The starting design is a nanobody (VHH) set against a branched-chain amino acid aminotransferase from Sporolactobacillaceae, or possibly one domain of it. Every structure and every effect on binding described here is predicted by computation, not measured.

Target sequence: MFDPTVFDNLKVVLEGAIYDLDLNENEHIEIIDRSDTVDLAKMSRSYSISLSRGKVESVIELSTDALNWSGEILAPDQDNYPCQLYVEFLLKITDVNHDCSAIRFRLNQIWKTFKPKIEQNISFLYGDASEIYDNQIILSFKEEIDESFIIDIPFIIECALNTLEALEMFAHQ

Starting nanobody: EVQLVESGGGLVQTGDSLRLSCAASGSLSDVIYMAWFRQAPGKQRELVARVSEDGTATYADFAKVRFTISRDTAKQTVYLQMSSLRPEDTAVYYCAVLTVVGLYWGQGTQVTVSS

Folding the sequences together gives this model.
Amino acid sequence: MFDPTVFDNLKVVLEGAIYDLDLNENEHIEIIDRSDTVDLAKMSRSYSISLSRGKVESVIELSTDALNWSGEILAPDQDNYPCQLYVEFLLKITDVNHDCSAIRFRLNQIWKTFKPKIEQNISFLYGDASEIYDNQIILSFKEEIDESFIIDIPFIIECALNTLEALEMFAHQ
Amino acid sequence: EVQLVESGGGLVQTGDSLRLSCAASGSLSDVIYMAWFRQAPGKQRELVARVSEDGTATYADFAKVRFTISRDTAKQTVYLQMSSLRPEDTAVYYCAVLTVVGLYWGQGTQVTVSS
């Protein structure tokens, strides 16, 4: 009899919720990538799925390490095999001080139920006179997650979609 | 409940000008951006121009020379002045307003430029 791990259950729910979205209602959302990998050097597994809306991309990543993954297989009656969730957004912006402040405020409102840590990494190509910057926004959830988080996955996805739409207002073409 | 109502679209000839207006029918609080987007048949919706709370305007490359965005804060209205219109400007034009509490979209107004 097969008993799936916490990672496998969360992955299935995440993947299913994204593909069950009625993307036809919002013709501007596109699933652009999926990745399911094992990092042998770090002994970790990760699943990611990538979405786009116009010039804004999002990556939703679920990961676990080999200890939690193997520990759950070997001792399934323990109930503490957590995973890590990251949600990432990528866009180009021009007015760093105004836009980054406004993005942080707007994301705190969208994500108020989960209150993730919000980091904005700003970069540009040296020698480029355009004054266009890349903004990599990373949302980290402070607590590791387990199977009790399954009911929250649809809300995480809804928040990500609302974020993509809001970030379109900031994105340089 | 905020609703955005666009007006000013229509059928024009190449070289003509149009002014689009978008008025909010409810109270807006703490506006971050007001913007115009457009969607041509078979294409994705794209930013045309946006204006920030302090009046700073940003334009897509195709719009920088020919289009001007402005706002009237007292009337809660954003405008798009389009000059030297070309057939490739044919699209549905959408108004969008981003506030600290919400993002609002208009229903769109058709602009058709005949050659």
């Amino acid at each position: 009899m097969f008993d799936p791990t916490v990672f496998d259950n969360l992955k299935v729910v995440l993947e299913g919720a994204i593909y069950d979205l009625d993307l036809n209602e919002n013709e501007h959302i596109e699933i652009i990538d999926r990745s399911d990998t094992v990092d042998l050097a770090k002994m970790s597994r990760s699943y990611s799925i990538s979405l786009s809306r116009g010039k804004v991309e999002s990556v939703i990543e679920l990961s676990t390490d080999a200890l939690n993954w193997s520990g759950e297989i070997l001792a399934p009656d323990q109930d503490n095999y957590p995973c890590q969730l990251y949600v990432e957004f990528l866009l180009k912006i021009t007015d760093v001080n105004h836009d980054c402040s406004a993005i942080r405020f707007r994301l705190n409102q969208i994500w108020k139920t989960f209150k993730p840590k919000i980091e904005q990494n700003i970069s540009f190509l040296y020698g480029d006179a355009s004054e266009i910057y890349d903004n990599q926004i990373i949302l980290s959830f402070k607590e590791e997650i387990d199977e009790s988080f399954i009911i929250d996955i649809p809300f995480i996805i809804e928040c990500a979609l609302n974020t993509l739409e809001a970030l379109e207002m900031f994105a340089h073409q | 409940e905020v609703q955005l109502v666009e007006s000013g679209g229509g059928l024009v000839q190449t070289g003509d000008s149009l002014r689009l207006s978008c008025a909010a029918s409810g109270s807006l609080s703490d506006v971050i951006y007001m913007a115009w987007f457009r969607q041509a048949p078979g294409k994705q919706r794209e930013l045309v121009a946006r204006v920030s709370e302090d009046g700073t305007a940003t334009y897509a490359d195709f719009a920088k020379v020919r289009f001007t965005i402005s706002r009237d804060t007292a009337k809660q209205t954003v405008y798009l002045q389009m000059s030297s219109l070309r057939p490739e400007d044919t699209a549905v034009y959408y108004c969008a307003v981003l506030t600290v509490v919400g993002l609002y979209w208009g229903q769109g107004t058709q602009v058709t430029v005949s050659s």

Residues are numbered sequentially along each chain, not by an antibody scheme. The binder lies across two helical stretches of the target. Its Ile32, Tyr33 and Val100 meet the one running from target His98 to Arg106, while its Ala35, Phe37, Ala96, Leu98 and Leu103 gather around target Met169 in the other. Binder Arg50 reaches the backbone where that second helix ends. Each round mutates the incumbent, the best design so far, and is compared with it.

## Round 1: Ile32→Pro

Variant Ile32→Pro shows a large predicted loss in affinity. Ile32, in CDR1, rests against target Ala102 and Phe170, and with proline no reliable pose emerges. Proline restricts the backbone and lacks an amide hydrogen, so it may distort the loop as well as removing hydrophobic contact.

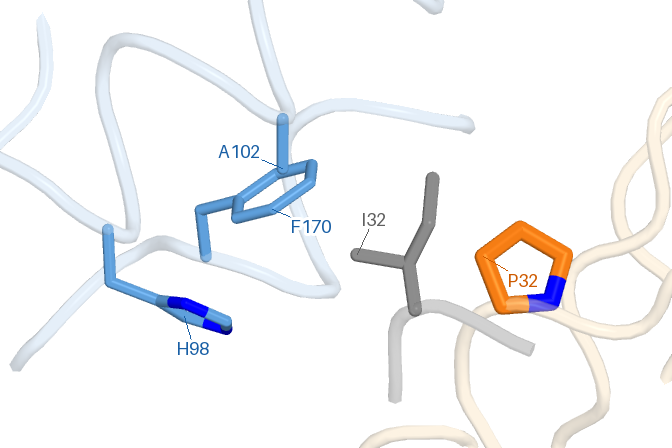
Ile32→Pro near target His98, Ala102 and Phe170, with the old side chain gray, the new one orange and target residues blue. Throughout, dashed lines are the polar contacts of just the one model drawn; the text goes by what most predictions agree on, which may be fewer bonds.

## Round 2: Leu98→Phe

Leu98→Phe is a probable severe impairment. This CDR3 leucine nestles among target Arg106, Met169 and Phe170, and the variant has no dependable placement. Both side chains are hydrophobic, which suggests a problem of shape: a broad, rigid ring may not fit where the two helices meet.

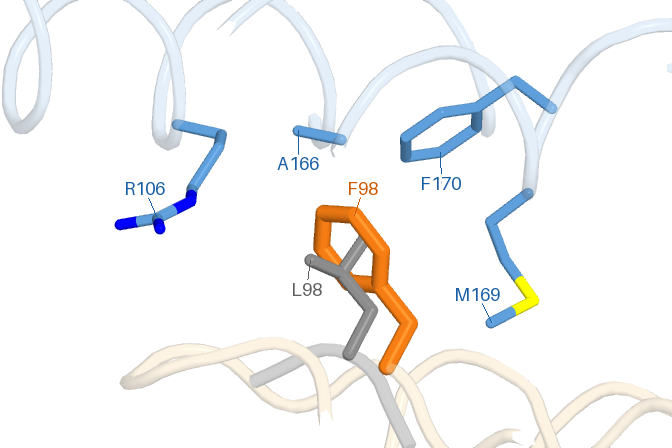
Leu98→Phe beside target Arg106, Ala166, Met169 and Phe170.

## Round 3: Gly102→Tyr

Bearing Gly102→Tyr, the binder is predicted to bind with about unchanged strength. This CDR3 position only grazes target Arg106, before and after. Neighboring binder Val101 gains a backbone hydrogen bond to that arginine and a contact with target Gln109, but new contacts need not bring a net benefit. The starting design remains the incumbent.

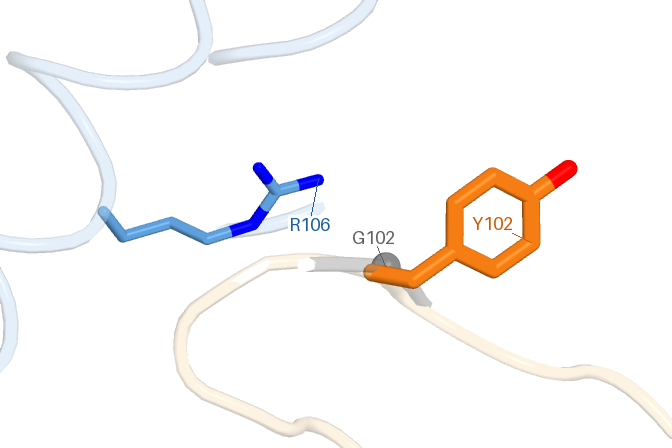
Gly102→Tyr beside target Arg106.

## Round 4: Arg50→Ile

The Arg50→Ile mutation badly compromises predicted affinity. From CDR2, Arg50 touches target Phe170 and hydrogen-bonds to the backbone of Met169, Phe170 and Ala171. A helix end exposes carbonyl oxygens that suit a positively charged donor. Isoleucine's side chain cannot serve them, which may be why the variant finds no convincing pose.

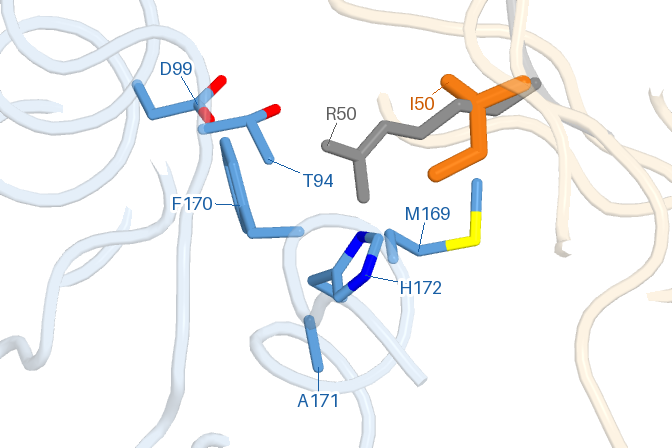
Arg50→Ile overlaid on the incumbent's pose, near target Met169, Phe170 and Ala171.

## Round 5: Arg50→Met + Thr58→Leu + Val101→Glu

Variant Arg50→Met + Thr58→Leu + Val101→Glu shows a steep loss in computed affinity, and its placement is uncertain. In the incumbent, Thr58 in CDR2 has no steady target contact and Val101 only brushes target Arg106. Methionine has much of arginine's length but none of its donors, so position 50 is the likeliest cause, though it is not isolated here.

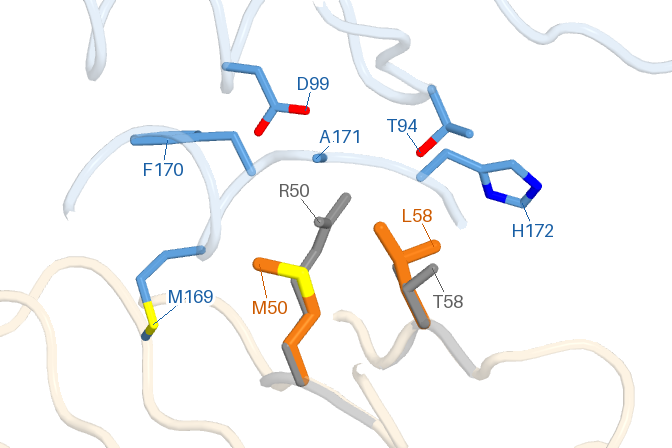
Arg50→Met and Thr58→Leu overlaid on the incumbent's pose, near target Thr94, Met169 and Phe170.

## Round 6: Ile32→Thr + Leu98→Phe + Thr99→Glu

Ile32→Thr + Leu98→Phe + Thr99→Glu is a probable major impairment, with no trustworthy pose. Threonine puts a hydroxyl where Ile32 meets hydrophobic target residues, and glutamate adds charge at a CDR3 position that hardly reaches target Arg106. Leu98→Phe is damaging alone, so little can be learned about its companions.

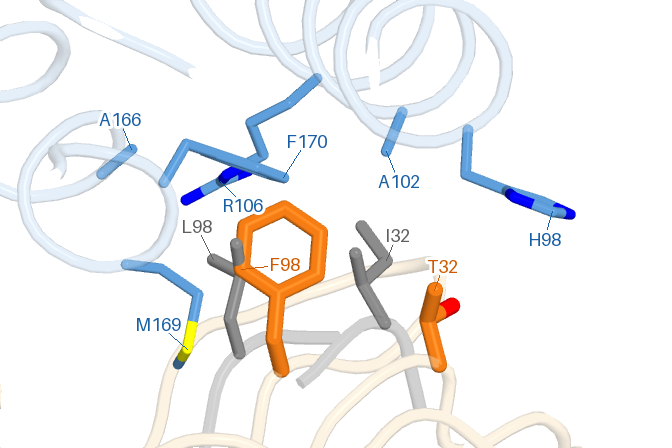
Leu98→Phe and Ile32→Thr near target Ala102, Arg106, Met169 and Phe170.

## Round 7: Ala96→Leu

Bearing Ala96→Leu, the binder is expected to bind far less strongly. Ala96, at the base of CDR3, sets its methyl group against target Met169, and the leucine variant cannot be placed reliably. A small residue does not always mark a gap to fill: this one probably leaves room for the methionine.

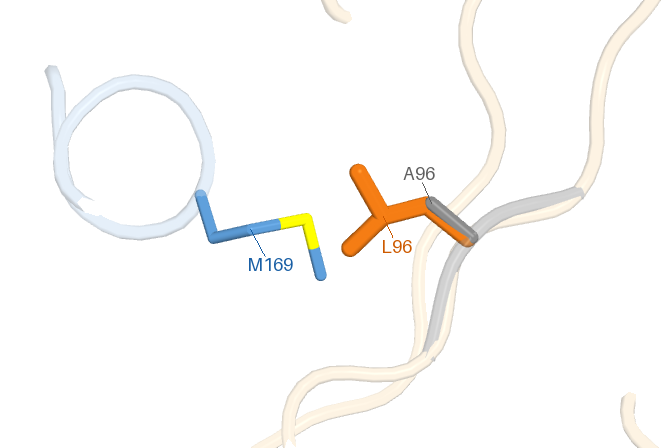
Ala96→Leu overlaid on the incumbent's pose, beside target Met169.

## Round 8: Tyr33→Phe

The Tyr33→Phe mutation sharply reduces predicted affinity, leaving no settled pose. Tyr33, in CDR1, touches target His98, Asp99, Met169 and Phe170 and hydrogen-bonds to Asp99. Phenylalanine keeps the ring and loses only the hydroxyl, so that bond appears to matter greatly.

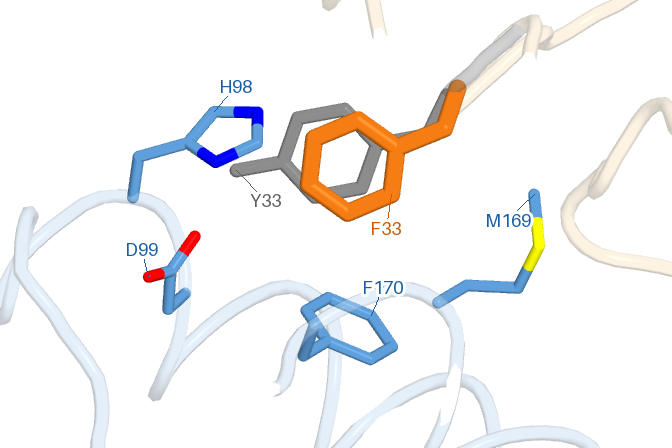
Tyr33→Phe among target His98, Asp99, Met169 and Phe170.

## Round 9: Ser52→His + Val100→Leu + Leu103→Phe

Variant Ser52→His + Val100→Leu + Leu103→Phe shows a loss in predicted affinity. In CDR2, His52 reaches target His98, whereas serine had no steady contact. In CDR3, Leu100 keeps the contact with target Phe105 and adds a backbone hydrogen bond to Gln109, while Phe103 keeps target Met169 but loses Glu165.

Elsewhere, gains include a salt bridge from binder Arg45 to target Glu165. However, binder Ile32 leaves target Phe170, Ala96 leaves target Met169, and Arg50 loses its bond to target Ala171. The added bulk may trade central contacts for peripheral ones, though no single mutation can be blamed.

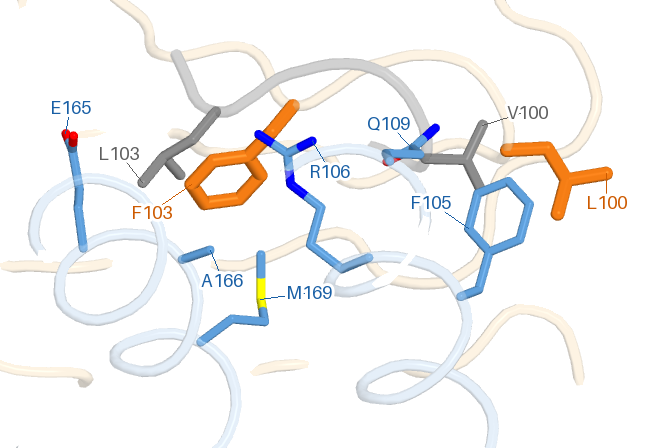
Leu103→Phe and Val100→Leu near target Phe105, Gln109, Glu165 and Met169.

## Round 10: Tyr33→Asp + Arg50→Asn + Gly102→Tyr

Tyr33→Asp + Arg50→Asn + Gly102→Tyr is a probable severe impairment, and no credible pose forms. Aspartate removes the ring and brings negative charge near target Asp99, while asparagine is probably too short to replace Arg50's backbone bonds. Gly102→Tyr is neutral alone, so suspicion falls on the other two.

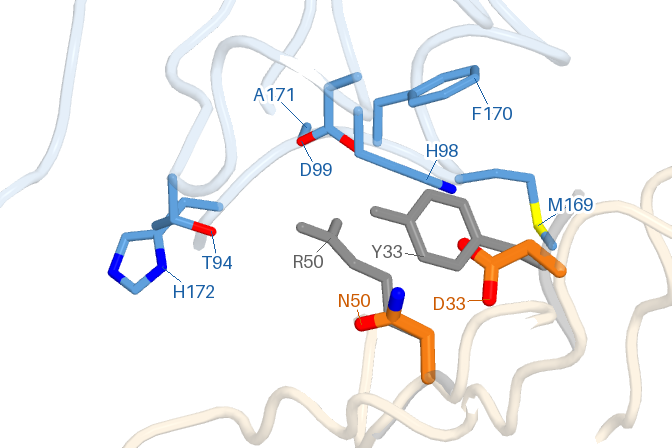
Tyr33→Asp and Arg50→Asn overlaid on the incumbent's pose, near target Asp99, Met169 and Phe170.

## Round 11: Ala96→Arg

Bearing Ala96→Arg, the binder is predicted to bind less strongly. Where alanine touches target Met169, arginine instead forms a salt bridge with target Asp152 and a hydrogen bond to the backbone of Ser148. These belong to a different pose and do not add to the original interface. As with leucine, the larger side chain seems not to fit beside Met169.

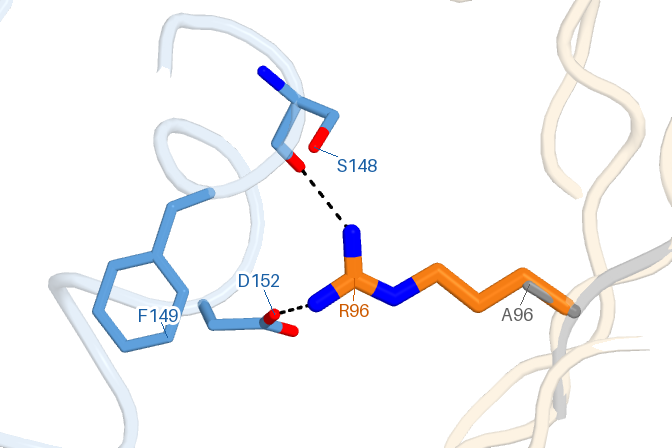
Ala96→Arg with the two binders superimposed, near target Ser148, Phe149 and Asp152.

## Round 12: Val97→Gly + Leu98→Phe + Gly102→Met

The Val97→Gly + Leu98→Phe + Gly102→Met combination heavily compromises computed affinity and yields no clear placement. In the incumbent, Val97 only skims target Met169, as Gly102 does target Arg106. Glycine at 97 may loosen CDR3, but Leu98→Phe could account for the loss by itself.

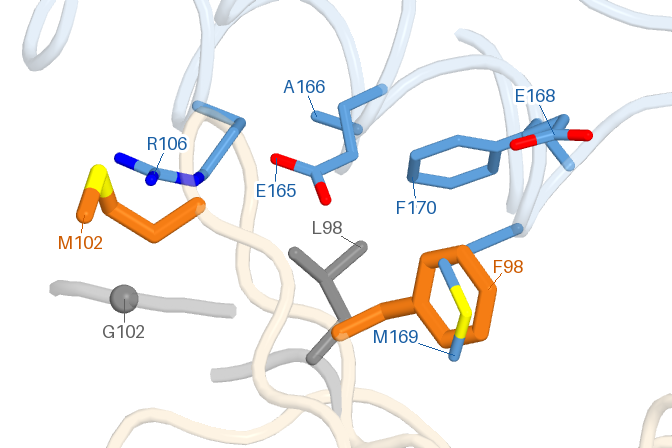
Leu98→Phe and Gly102→Met overlaid on the incumbent's pose, near target Arg106, Met169 and Phe170.

## Round 13: Gly55→Asp

Variant Gly55→Asp shows essentially no change in predicted affinity. Neither residue at this CDR2 position makes steady contact with the target, so the new charge apparently has nothing to attract or repel. The mutation is not kept.

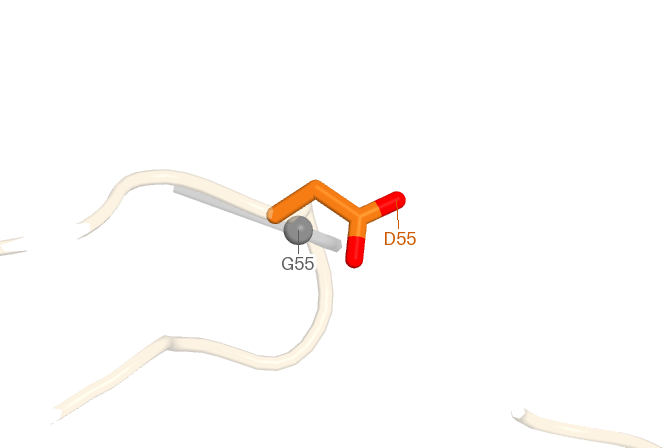
Gly55→Asp, with no target residue close enough to draw.

## Round 14: Asp54→Tyr

Asp54→Tyr is a probable improvement. The CDR2 aspartate has no steady partner, whereas tyrosine lies against target His98. An aromatic ring suits the flat face of histidine, and it seems to extend the interface without disturbing the center. This variant becomes the incumbent.

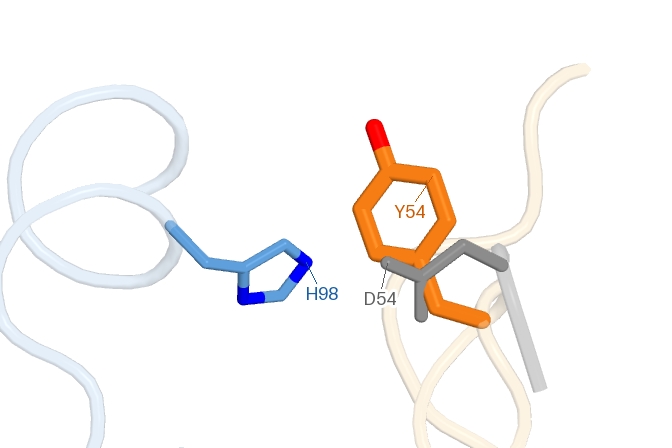
Asp54→Tyr beside target His98.

## Round 15: Arg50→His

Bearing Arg50→His, the binder is expected to bind much less strongly, and its pose becomes unreliable. Histidine can donate a hydrogen bond, but it is shorter and usually uncharged. Taken with isoleucine, methionine and asparagine, this suggests that the backbone of target Met169 to Ala171 needs arginine's combination of reach, charge and donors.

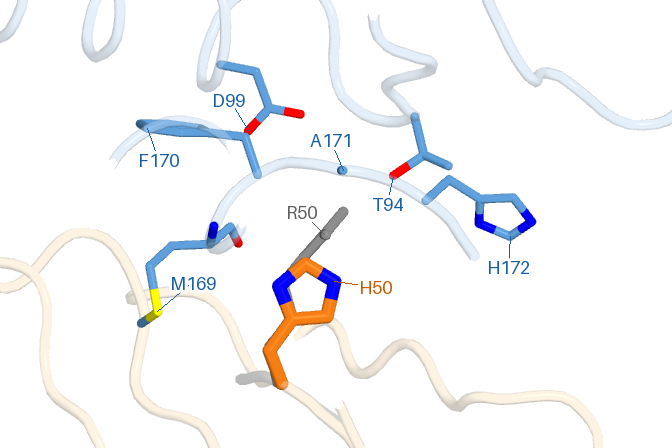
Arg50→His near target Met169, Phe170 and Ala171.

## Round 16: Ile32→Leu + Thr56→Lys + Leu103→Asn

The Ile32→Leu + Thr56→Lys + Leu103→Asn combination boosts predicted affinity. Leu32 contacts target His98, in place of isoleucine's Ala102 and Phe170. Lys56, in CDR2, just reaches target Thr94, where threonine had no steady contact. Leu103 simply leans on target Glu165 and Met169, but Asn103 hydrogen-bonds to target Arg106 and the backbone of Glu165 and Ala166, while touching Ala166 and Met169. Its amide can both donate and accept, which suits a spot between the helices.

The surroundings shift too. Binder Arg50 and Thr58 engage target Thr94, and Trp105 meets target Glu168, while binder Tyr33 loses target Met169 and Phe170, and Ala35 loses Met169. Asn103 is a plausible contributor, but none of the mutations is tested alone. All three are carried forward alongside Tyr54.

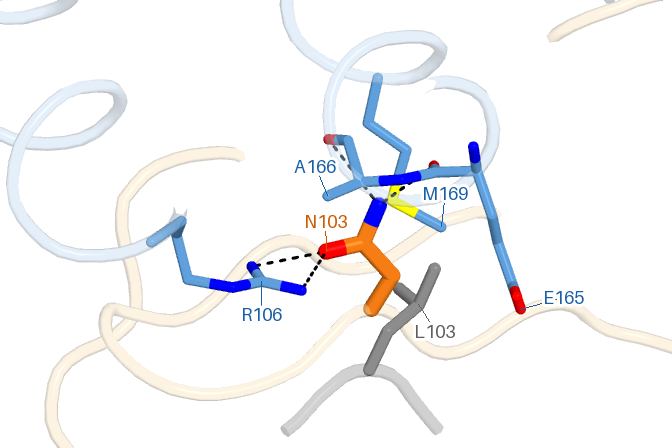
Leu103→Asn among target Arg106, Glu165, Ala166 and Met169.

## Round 17: Thr58→Asp

Variant Thr58→Asp shows a gain in predicted affinity. Thr58 now rests against Thr94, in a target loop, and aspartate keeps that contact while adding a hydrogen bond. A carboxylate is a good acceptor for a threonine's donors, which probably explains the gain. The mutation is kept.

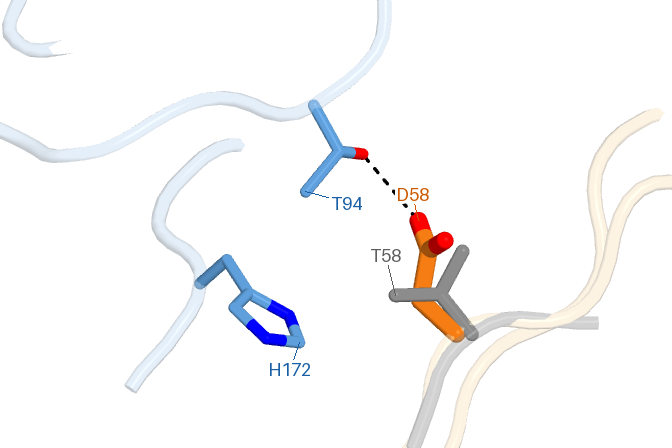
Thr58→Asp near target Thr94 and His172.

## The final design

The best design overall carries Ile32→Leu + Asp54→Tyr + Thr56→Lys + Thr58→Asp + Leu103→Asn. Its interface is modelled with confidence, and its predicted binding is far better than that of the start.

Final nanobody: EVQLVESGGGLVQTGDSLRLSCAASGSLSDVLYMAWFRQAPGKQRELVARVSEYGKADYADFAKVRFTISRDTAKQTVYLQMSSLRPEDTAVYYCAVLTVVGNYWGQGTQVTVSS

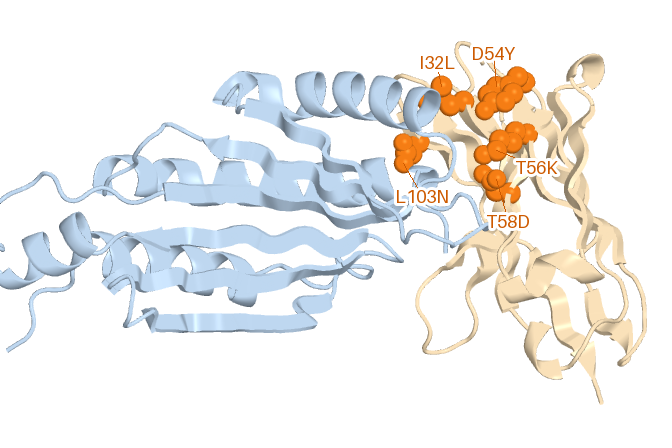
The whole final complex, with the target pale blue, the binder pale orange and side chains that differ from the start as orange spheres.

The predictions favor a close hydrophobic fit around target Met169 and Phe170, with a small alanine at binder position 96 and leucine at 98. They also favor Arg50 bonding to the end of that helix and Tyr33 bonding to target Asp99. Position 32 accommodates isoleucine or leucine, and in the final model Leu32 touches target His98, Ala102 and Phe170.

The predicted gains lie around this center: an aromatic ring at binder position 54 for target His98, and a hydrogen-bond acceptor at 58 for target Thr94. Asn103, linking target Arg106 to the other helix, and Lys56, which finally bonds to the backbone of target Thr94, are supported only as part of a combination.

The predictions argue against adding bulk at binder positions 96 or 98, putting proline at 32, removing Tyr33's hydroxyl or replacing Arg50. Positions 55 and 102 tolerate the single mutations tried but gain nothing from them.